Student: A tyrosine is the lone aromatic residue at this helical site on a UVR domain-containing protein from Sphingobacteriaceae, and the binder facing it is a nanobody.

Target: MNKKRNKQTLGLISRDGFFQPVSTLSVAGLEYASKSKAELREILEEKVKNEQYEDCALIRDELIKRS

Starting nanobody: QVQLVESGGGVVQPGRSLRLSCAASGFDINGYLMGWYRQAPGKQRELVARILPLNVETNYADSVKGRFTISRDNSKNTMYLQMNSLKPEDTAVYYCAALSLPPPGNPKTYWGQGTQVTVSS

Predicted structure:
Amino acid sequence: MNKKRNKQTLGLISRDGFFQPVSTLSVAGLEYASKSKAELREILEEKVKNEQYEDCALIRDELIKRS
Amino acid sequence: QVQLVESGGGVVQPGRSLRLSCAASGFDINGYLMGWYRQAPGKQRELVARILPLNVETNYADSVKGRFTISRDNSKNTMYLQMNSLKPEDTAVYYCAALSLPPPGNPKTYWGQGTQVTVSS
């Protein structure tokens, strides 16, 4: 559960503590916004193996946000 | 426009090394899935090595593990393949490839024109 109770800034906190406000979230990327950096790296490798390239792009973009 | 230009191929004796370069223009290689493929005469093109976006991981064909190393230098927008301990069975045309990732649109693979590597005594 990563919902934030800050009334002034609504957003999500990832499993490893990265906060992002609602304005940076997309419906397509929401699944990945809650993951840790380590999880995202592992999932990216899996998605490449399975040729799920739309997810690869979403995961890449999420990792770029956190760099 | 997206361009990939390979260089570094040649004729070498078994046991020697070559380093291939793939200079990219028109996109930032760091965010692309990139790789090296090879095709020997009469055979299908096969994956040799790939490097995931943001250098997350590298993967190698079993036949080249421990001998080949893929890398990229983002400051030069160039990908490399270091090929050590070359064998006659490594003889092929080597292609670099970059996969554009959505969005927008469908994924598209960009190919270089290839560079010949010949390993012969």
């Amino acid at each position: 559960m990563n919902k934030k109770r800050n009334k002034q800034t609504l957003g999500l906190i990832s499993r490893d503590g990265f906060f992002q406000p609602v304005s940076t979230l997309s419906v397509a990327g929401l699944e990945y916004a809650s993951k840790s950096k380590a999880e995202l790296r592992e999932i990216l490798e899996e998605k490449v193996k399975n040729e799920q390239y739309e997810d690869c792009a979403l995961i890449r973009d999420e990792l770029i946000k956190r760099s | 426009q997206v361009q990939l230009v390979e260089s570094g191929g040649g004729v070498v004796q078994p046991g020697r090394s070559l380093r291939l370069s793939c200079a990219a223009s028109g996109f930032d290689i760091n965010g692309y899935l990139m790789g090296w493929y090879r095709q020997a005469p009469g055979k299908q093109r096969e994956l040799v090595a790939r490097i995931l976006p943001l250098n997350v991981e590298t993967n190698y064909a079993d036949s080249v593990k421990g001998r080949f190393t893929i890398s990229r230098d983002n400051s030069k927008n160039t990908m490399y393949l270091q090929m050590n301990s070359l064998k006659p069975e490594d003889t092929a045309v080597y292609y670099c490839a970059a996969l554009s990732l959505p969005p927008p649109g469908n994924p598209k693979t960009y190919w270089g024109q290839g560079t010949q590597v010949t390993v012969s005594s």

How do we compare its variants?

Tutor: Every structure is predicted, and every outcome is computed from the modelled interface rather than measured. Each round is compared with the parent sequence, the best design so far. Numbering is sequential along each chain, without an antibody scheme.

Student: What's the likely effect of Pro102Ala, in CDR3?

Tutor: Likely no real change in binding. Proline rests against the target's Tyr53 and Glu54, while alanine makes no lasting contact, so those contacts appear dispensable. The parent sequence stays.

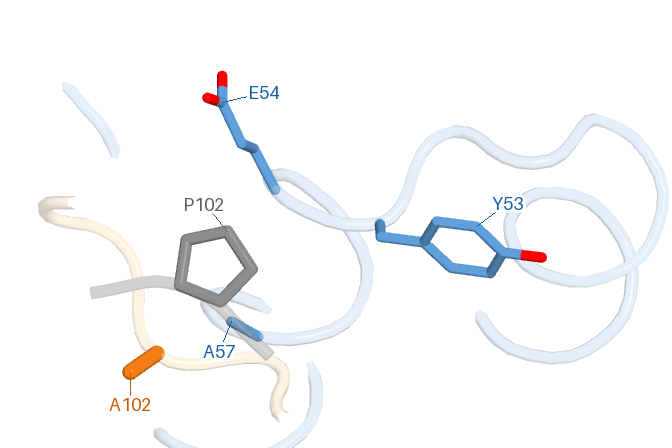
Pro102Ala near target Tyr53, Glu54 and Ala57, with the old side chain gray, the new one orange and target residues blue. The close-ups each come from a single predicted structure, whose polar contacts are dashed; the discussion ignores those that don't recur across predictions.

Student: Predict the consequence of Pro102Ser for target engagement.

Tutor: Probably no change. Small, polar serine also lets go of target Tyr53 and Glu54, again suggesting that this position contributes little. Proline remains.

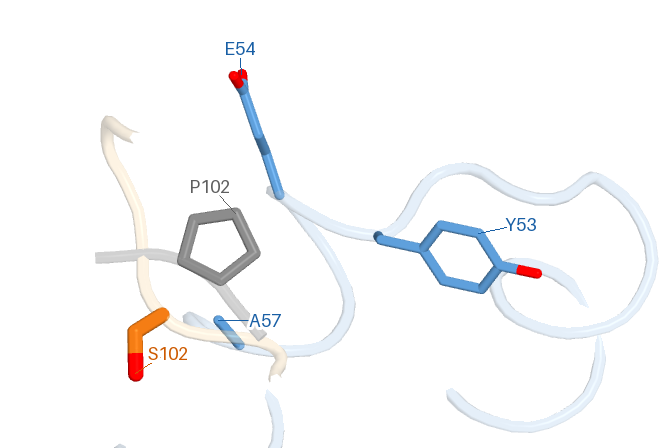
Pro102Ser beside target Tyr53, Glu54 and Ala57.

Student: Is Leu101Phe, next door, an improvement or a regression?

Tutor: A predicted regression. Leucine nestles against target Tyr53, Cys56 and Ala57, whereas the variant cannot be placed reliably. Phenylalanine is hydrophobic too, so its larger, rigid ring may be the difficulty.

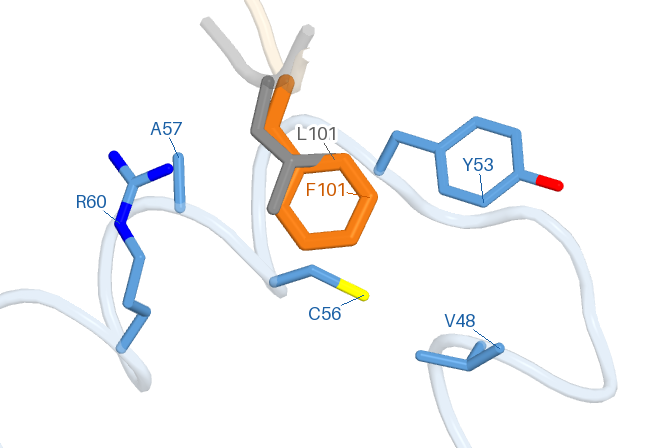
Leu101Phe among target Val48, Tyr53, Cys56, Ala57 and Arg60.

Student: Does Glu57Ser, in CDR2, weaken or strengthen the grip?

Tutor: It strengthens the predicted grip. The binder's glutamate lies against target Glu45, bringing negative charges together. Serine keeps that contact and adds a hydrogen bond, plausibly trading repulsion for attraction. Ser57 enters the parent sequence.

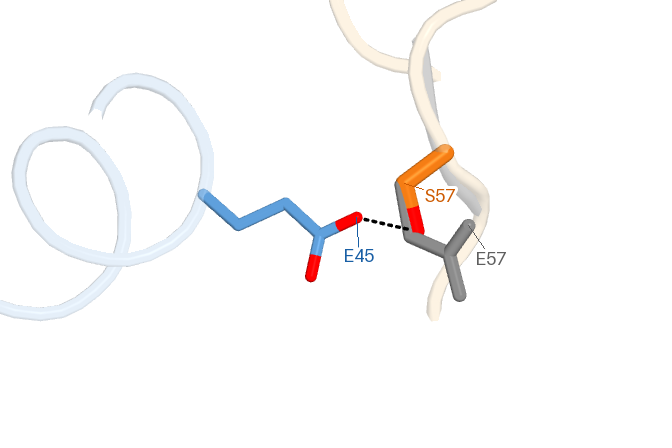
Glu57Ser beside target Glu45.

Student: What would you expect Leu101Tyr to do to binding, if anything?

Tutor: Probably weaken it. Leucine sits against target Tyr53, Cys56 and Ala57, and its backbone now hydrogen-bonds to Arg60. With tyrosine the binding arrangement is uncertain. Taken with phenylalanine, this suggests limited room for an aromatic ring.

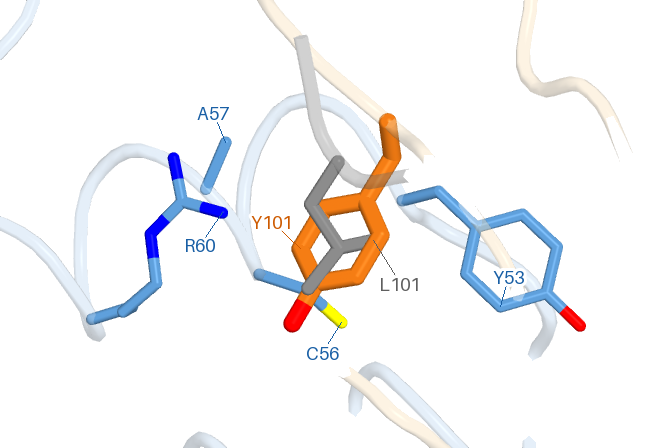
Leu101Tyr among target Tyr53, Cys56, Ala57 and Arg60.

Student: Is binding worse or better with Leu52Asp, in CDR2?

Tutor: Far worse, by prediction. Leucine covers target Leu44, Glu45 and Val48 along one helix face, and the variant has no dependable placement. Burying aspartate's charge against this largely hydrophobic patch would probably be costly.

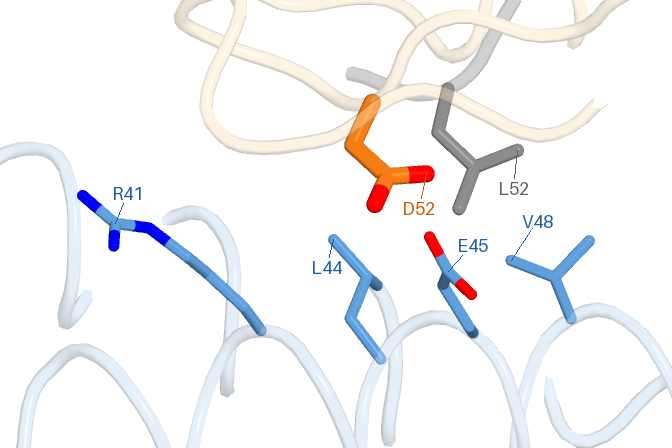
Leu52Asp near target Arg41, Leu44, Glu45 and Val48.

Student: What's the likely effect of Arg50Tyr, also in CDR2?

Tutor: Likely a large loss in binding. Arginine leans on target Val48, and with tyrosine the modelled complex is unreliable. Arginine's long, flexible chain can offer nonpolar contact while leaving its charge exposed, which a stiff ring may not reproduce.

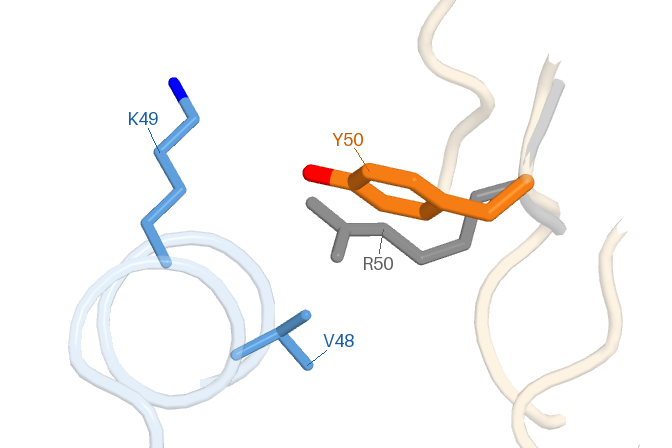
Arg50Tyr beside target Val48 and Lys49.

Student: Predict how Leu99Phe, in CDR3, affects engagement.

Tutor: Probably weaker engagement. Leucine touches target Tyr53, but phenylalanine holds no consistent contact. Aromatic rings stack only when geometry allows, and leucine's shape seems better suited here.

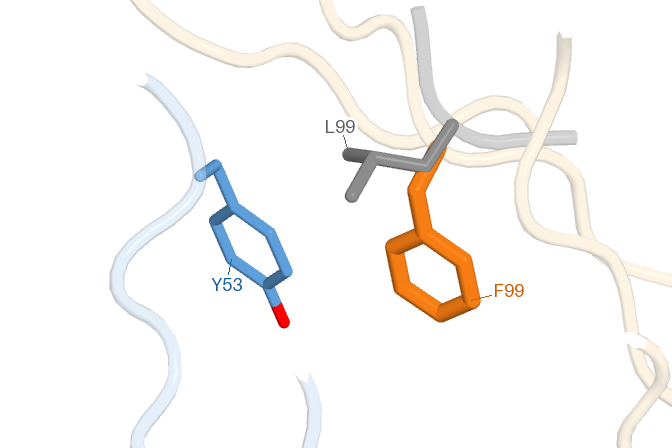
Leu99Phe beside target Tyr53.

Student: Is Gly31Leu, in CDR1, an improvement or a regression over the parent sequence?

Tutor: A predicted improvement. Glycine offers only a backbone hydrogen bond to target Arg60. Leucine preserves it and lays a side chain against that arginine, probably exploiting its hydrocarbon stem. Leu31 is carried forward with Ser57.

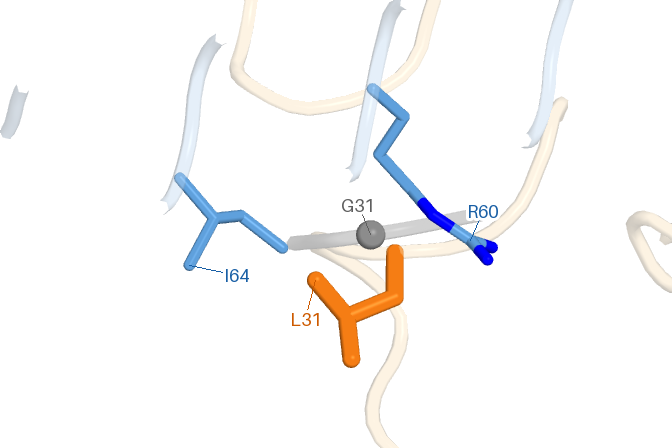
Gly31Leu near target Arg60 and Ile64.

Student: Does Pro53Gln, in CDR2, weaken or strengthen the grip?

Tutor: It is expected to weaken it greatly. Proline also presses against target Arg60, and the glutamine variant finds no convincing position. Losing the ring may remove both a compact contact surface and a restraint on the loop.

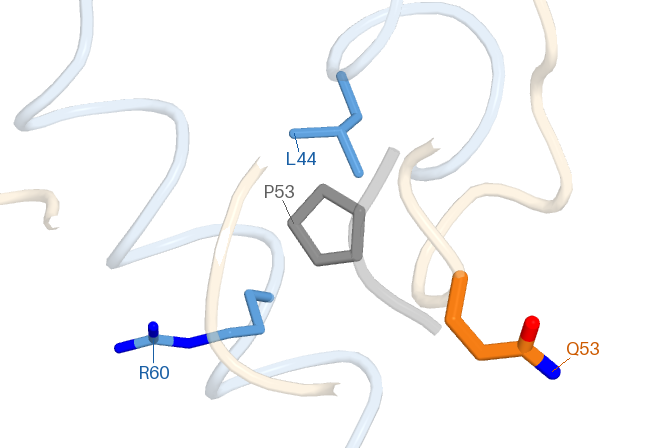
Pro53Gln laid onto the earlier design's pose, with target Leu44 and Arg60.

Student: What would you expect from Leu52Trp/Leu101Val?

Tutor: Probably much weaker binding. Binder Leu52 covers target Leu44, Glu45 and Val48, while binder Leu101 meets the patch around Tyr53. The variant's contacts are uncertain. Tryptophan may crowd its site or valine may fall short, but this round cannot separate them.

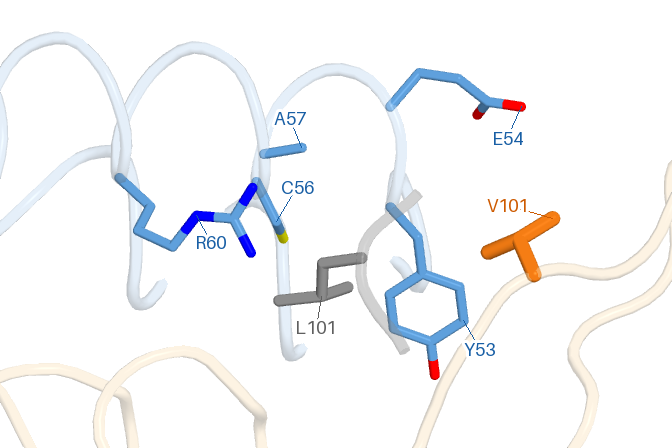
Leu101Val laid onto the earlier design's pose, with target Tyr53, Glu54, Cys56, Ala57 and Arg60.

Student: Is binding worse or better with Ser57Phe/Pro107Phe?

Tutor: Predicted binding is far worse. Serine hydrogen-bonds to target Glu45, and the CDR3 proline rests on target Tyr53. No trustworthy arrangement emerges for the variant. Phenylalanine lacks serine's hydroxyl and adds bulk at both positions, so either edit could be responsible.

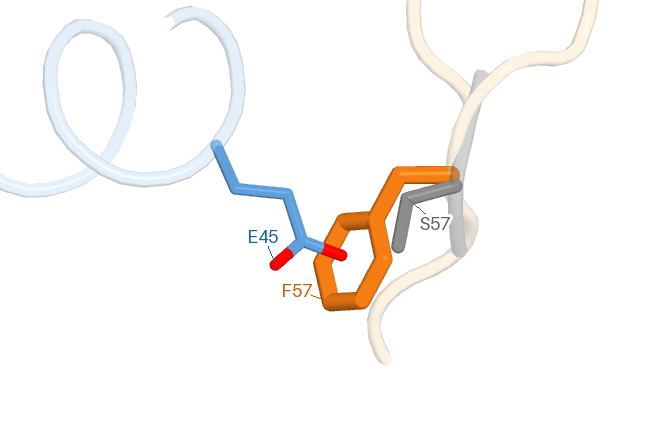
Ser57Phe beside target Glu45.

Student: What's the likely effect of Arg50Val?

Tutor: Likely a large loss. Valine might seem a natural partner for target Val48, which arginine contacts, yet the variant cannot be positioned with confidence. Since tyrosine also fares badly, reach and flexibility may matter more than hydrophobicity.

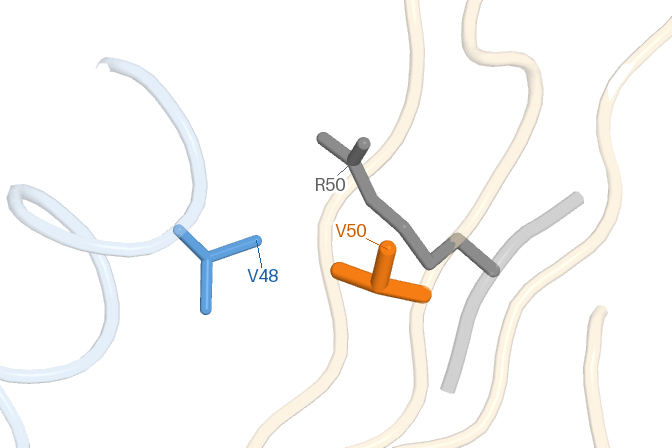
Arg50Val beside target Val48.

Student: Predict the consequence of Leu54Ile/Ser57Asp, both in CDR2.

Tutor: Probably far weaker engagement. Leucine fits against target Arg60, Leu63 and Ile64, and serine bonds to target Glu45, but the variant's placement is unresolved. Aspartate could restore the charge repulsion, and isoleucine branches closer to the backbone, which could disturb the fit. Neither effect is isolated.

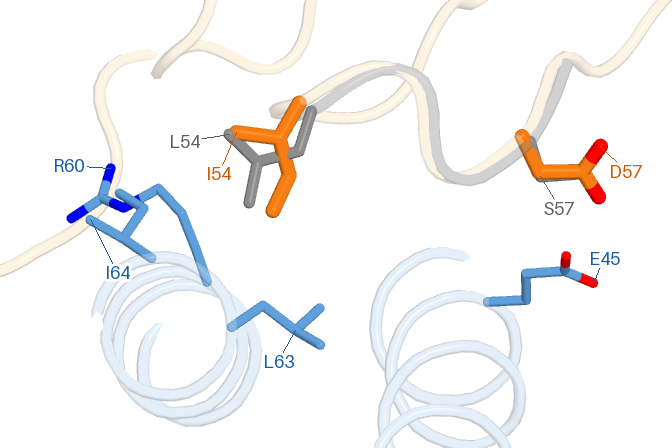
Leu54Ile/Ser57Asp with target Glu45, Arg60, Leu63 and Ile64.

Student: Is Val56Leu, in the same loop, an improvement or a regression?

Tutor: A large predicted regression. Valine tucks against target Arg41 and Leu44, with a backbone hydrogen bond to Arg41. Leucine leaves the docking uncertain, suggesting that even a little extra length or different branching fits poorly.

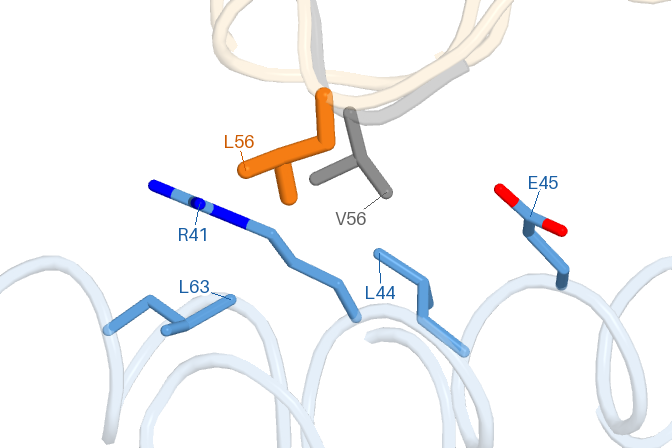
Val56Leu among target Arg41, Leu44, Glu45 and Leu63.

Student: Does Pro104His/Pro107Ser, in CDR3, weaken or strengthen the grip?

Tutor: It strengthens the modelled grip. Binder position 104 has no persistent target contact before or after, and Ser107 touches target Tyr53 as proline does. The contacts don't explain the gain, and neither edit can take sole credit. Both join the parent sequence.

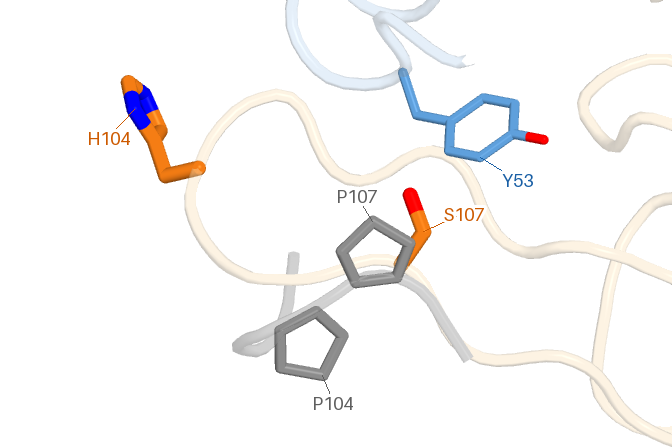
Pro104His/Pro107Ser with target Tyr53.

Student: What would you expect Leu101Gly/Pro103Arg to do?

Tutor: Probably weaken binding greatly. Glycine removes the side chain lying against target Tyr53, Cys56 and Ala57, whereas binder Pro103 only grazes target Ala57, Arg60 and Asp61. The variant has no reliable fit. Lost leucine packing is a plausible cause, though an added positive charge near Arg60 could also hurt.

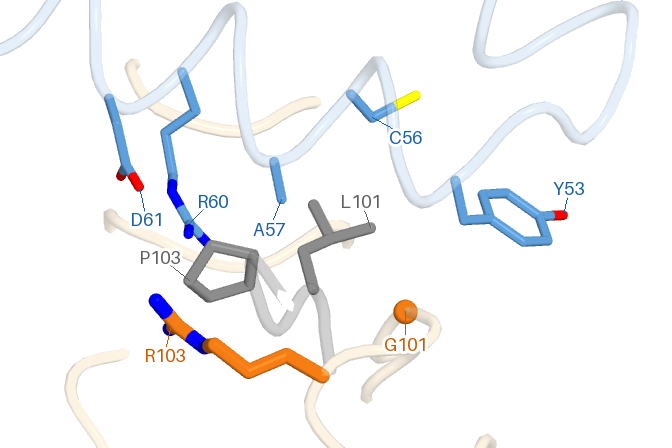
Leu101Gly/Pro103Arg laid onto the earlier design's pose, with target Tyr53, Cys56, Ala57, Arg60 and Asp61.

Student: Is binding worse or better with Leu54Val?

Tutor: Neither; predicted binding is about the same. Valine keeps target Leu63 and Ile64 but loses Arg60, while binder Asn55 gains a backbone hydrogen bond to target Arg41. These changes may offset each other. Leucine stays.

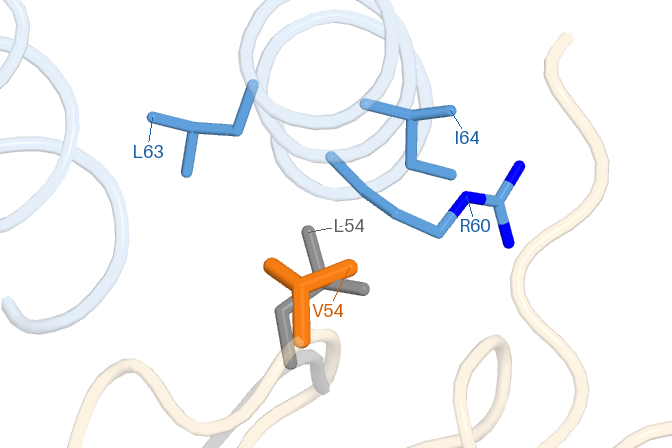
Leu54Val near target Arg60, Leu63 and Ile64.

Student: What's the likely effect of Val56Glu?

Tutor: Likely a large loss in binding. Glutamate could in principle pair with target Arg41, but it forms no stable contact, giving up valine's backbone bond to Arg41 and its packing there and on Leu44. Elsewhere, binder Leu31 loses its bond to target Arg60 and gains contact with Ile64, binder Pro53 moves from target Arg60 to Leu44, and binder Asn55 meets target Arg41. The charge seems to shift the wider interface.

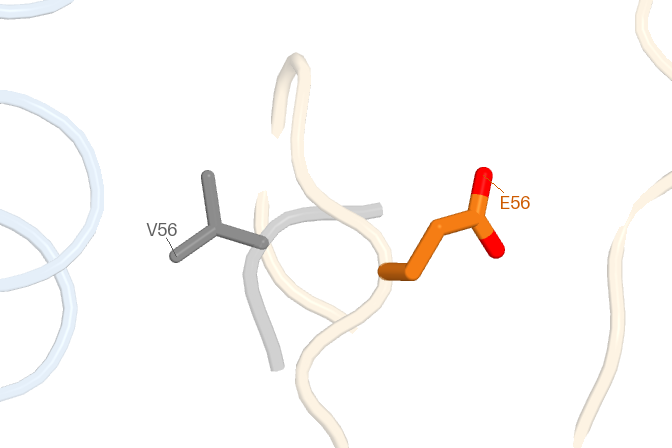
Val56Glu with the old binder laid onto the new pose and no target residue close enough to be drawn.

Student: Which design is best overall?

Tutor: The one carrying Gly31Leu/Glu57Ser/Pro104His/Pro107Ser. Its predicted binding is far better than the starting nanobody's, with moderate confidence in the modelled interface.

Final nanobody: QVQLVESGGGVVQPGRSLRLSCAASGFDINLYLMGWYRQAPGKQRELVARILPLNVSTNYADSVKGRFTISRDNSKNTMYLQMNSLKPEDTAVYYCAALSLPPHGNSKTYWGQGTQVTVSS

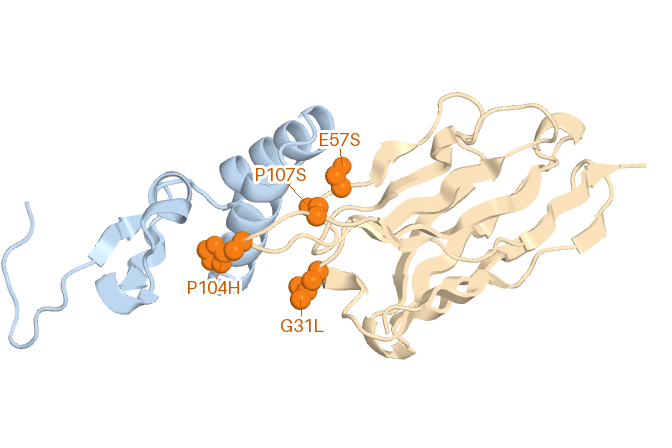
The whole final complex, with the target pale blue, the binder pale orange and side chains that differ from the start as orange spheres.

Student: So what does this target want from a binder?

Tutor: The predictions favor closely fitted, mostly aliphatic contacts along its helices. In CDR2, that means Leu52 over target Leu44, Glu45 and Val48, and compact Val56 against target Arg41 and Leu44. The binder's long Arg50 and its unvaried Leu33 also meet Val48, while leucine or valine at binder position 54 covers target Leu63 and Ile64.

Target Arg60 takes packing from binder Leu31 and Pro53, plus backbone hydrogen bonds from Leu31 and Leu101. Around target Tyr53, the predictions favor leucines at binder positions 99 and 101, while position 102 tolerates small replacements. Opposite target Glu45 they favor small, neutral Ser57. Its hydrogen bond is absent from the final model, so removing the like charge may matter more.

They disfavor acidic side chains at binder positions 52, 56 and 57, aromatic rings at 50, 99 and 101, and glutamine at 53. Even valine at 50 or leucine at 56 is predicted to cost heavily, so a hydrophobic replacement still needs a suitable length and shape.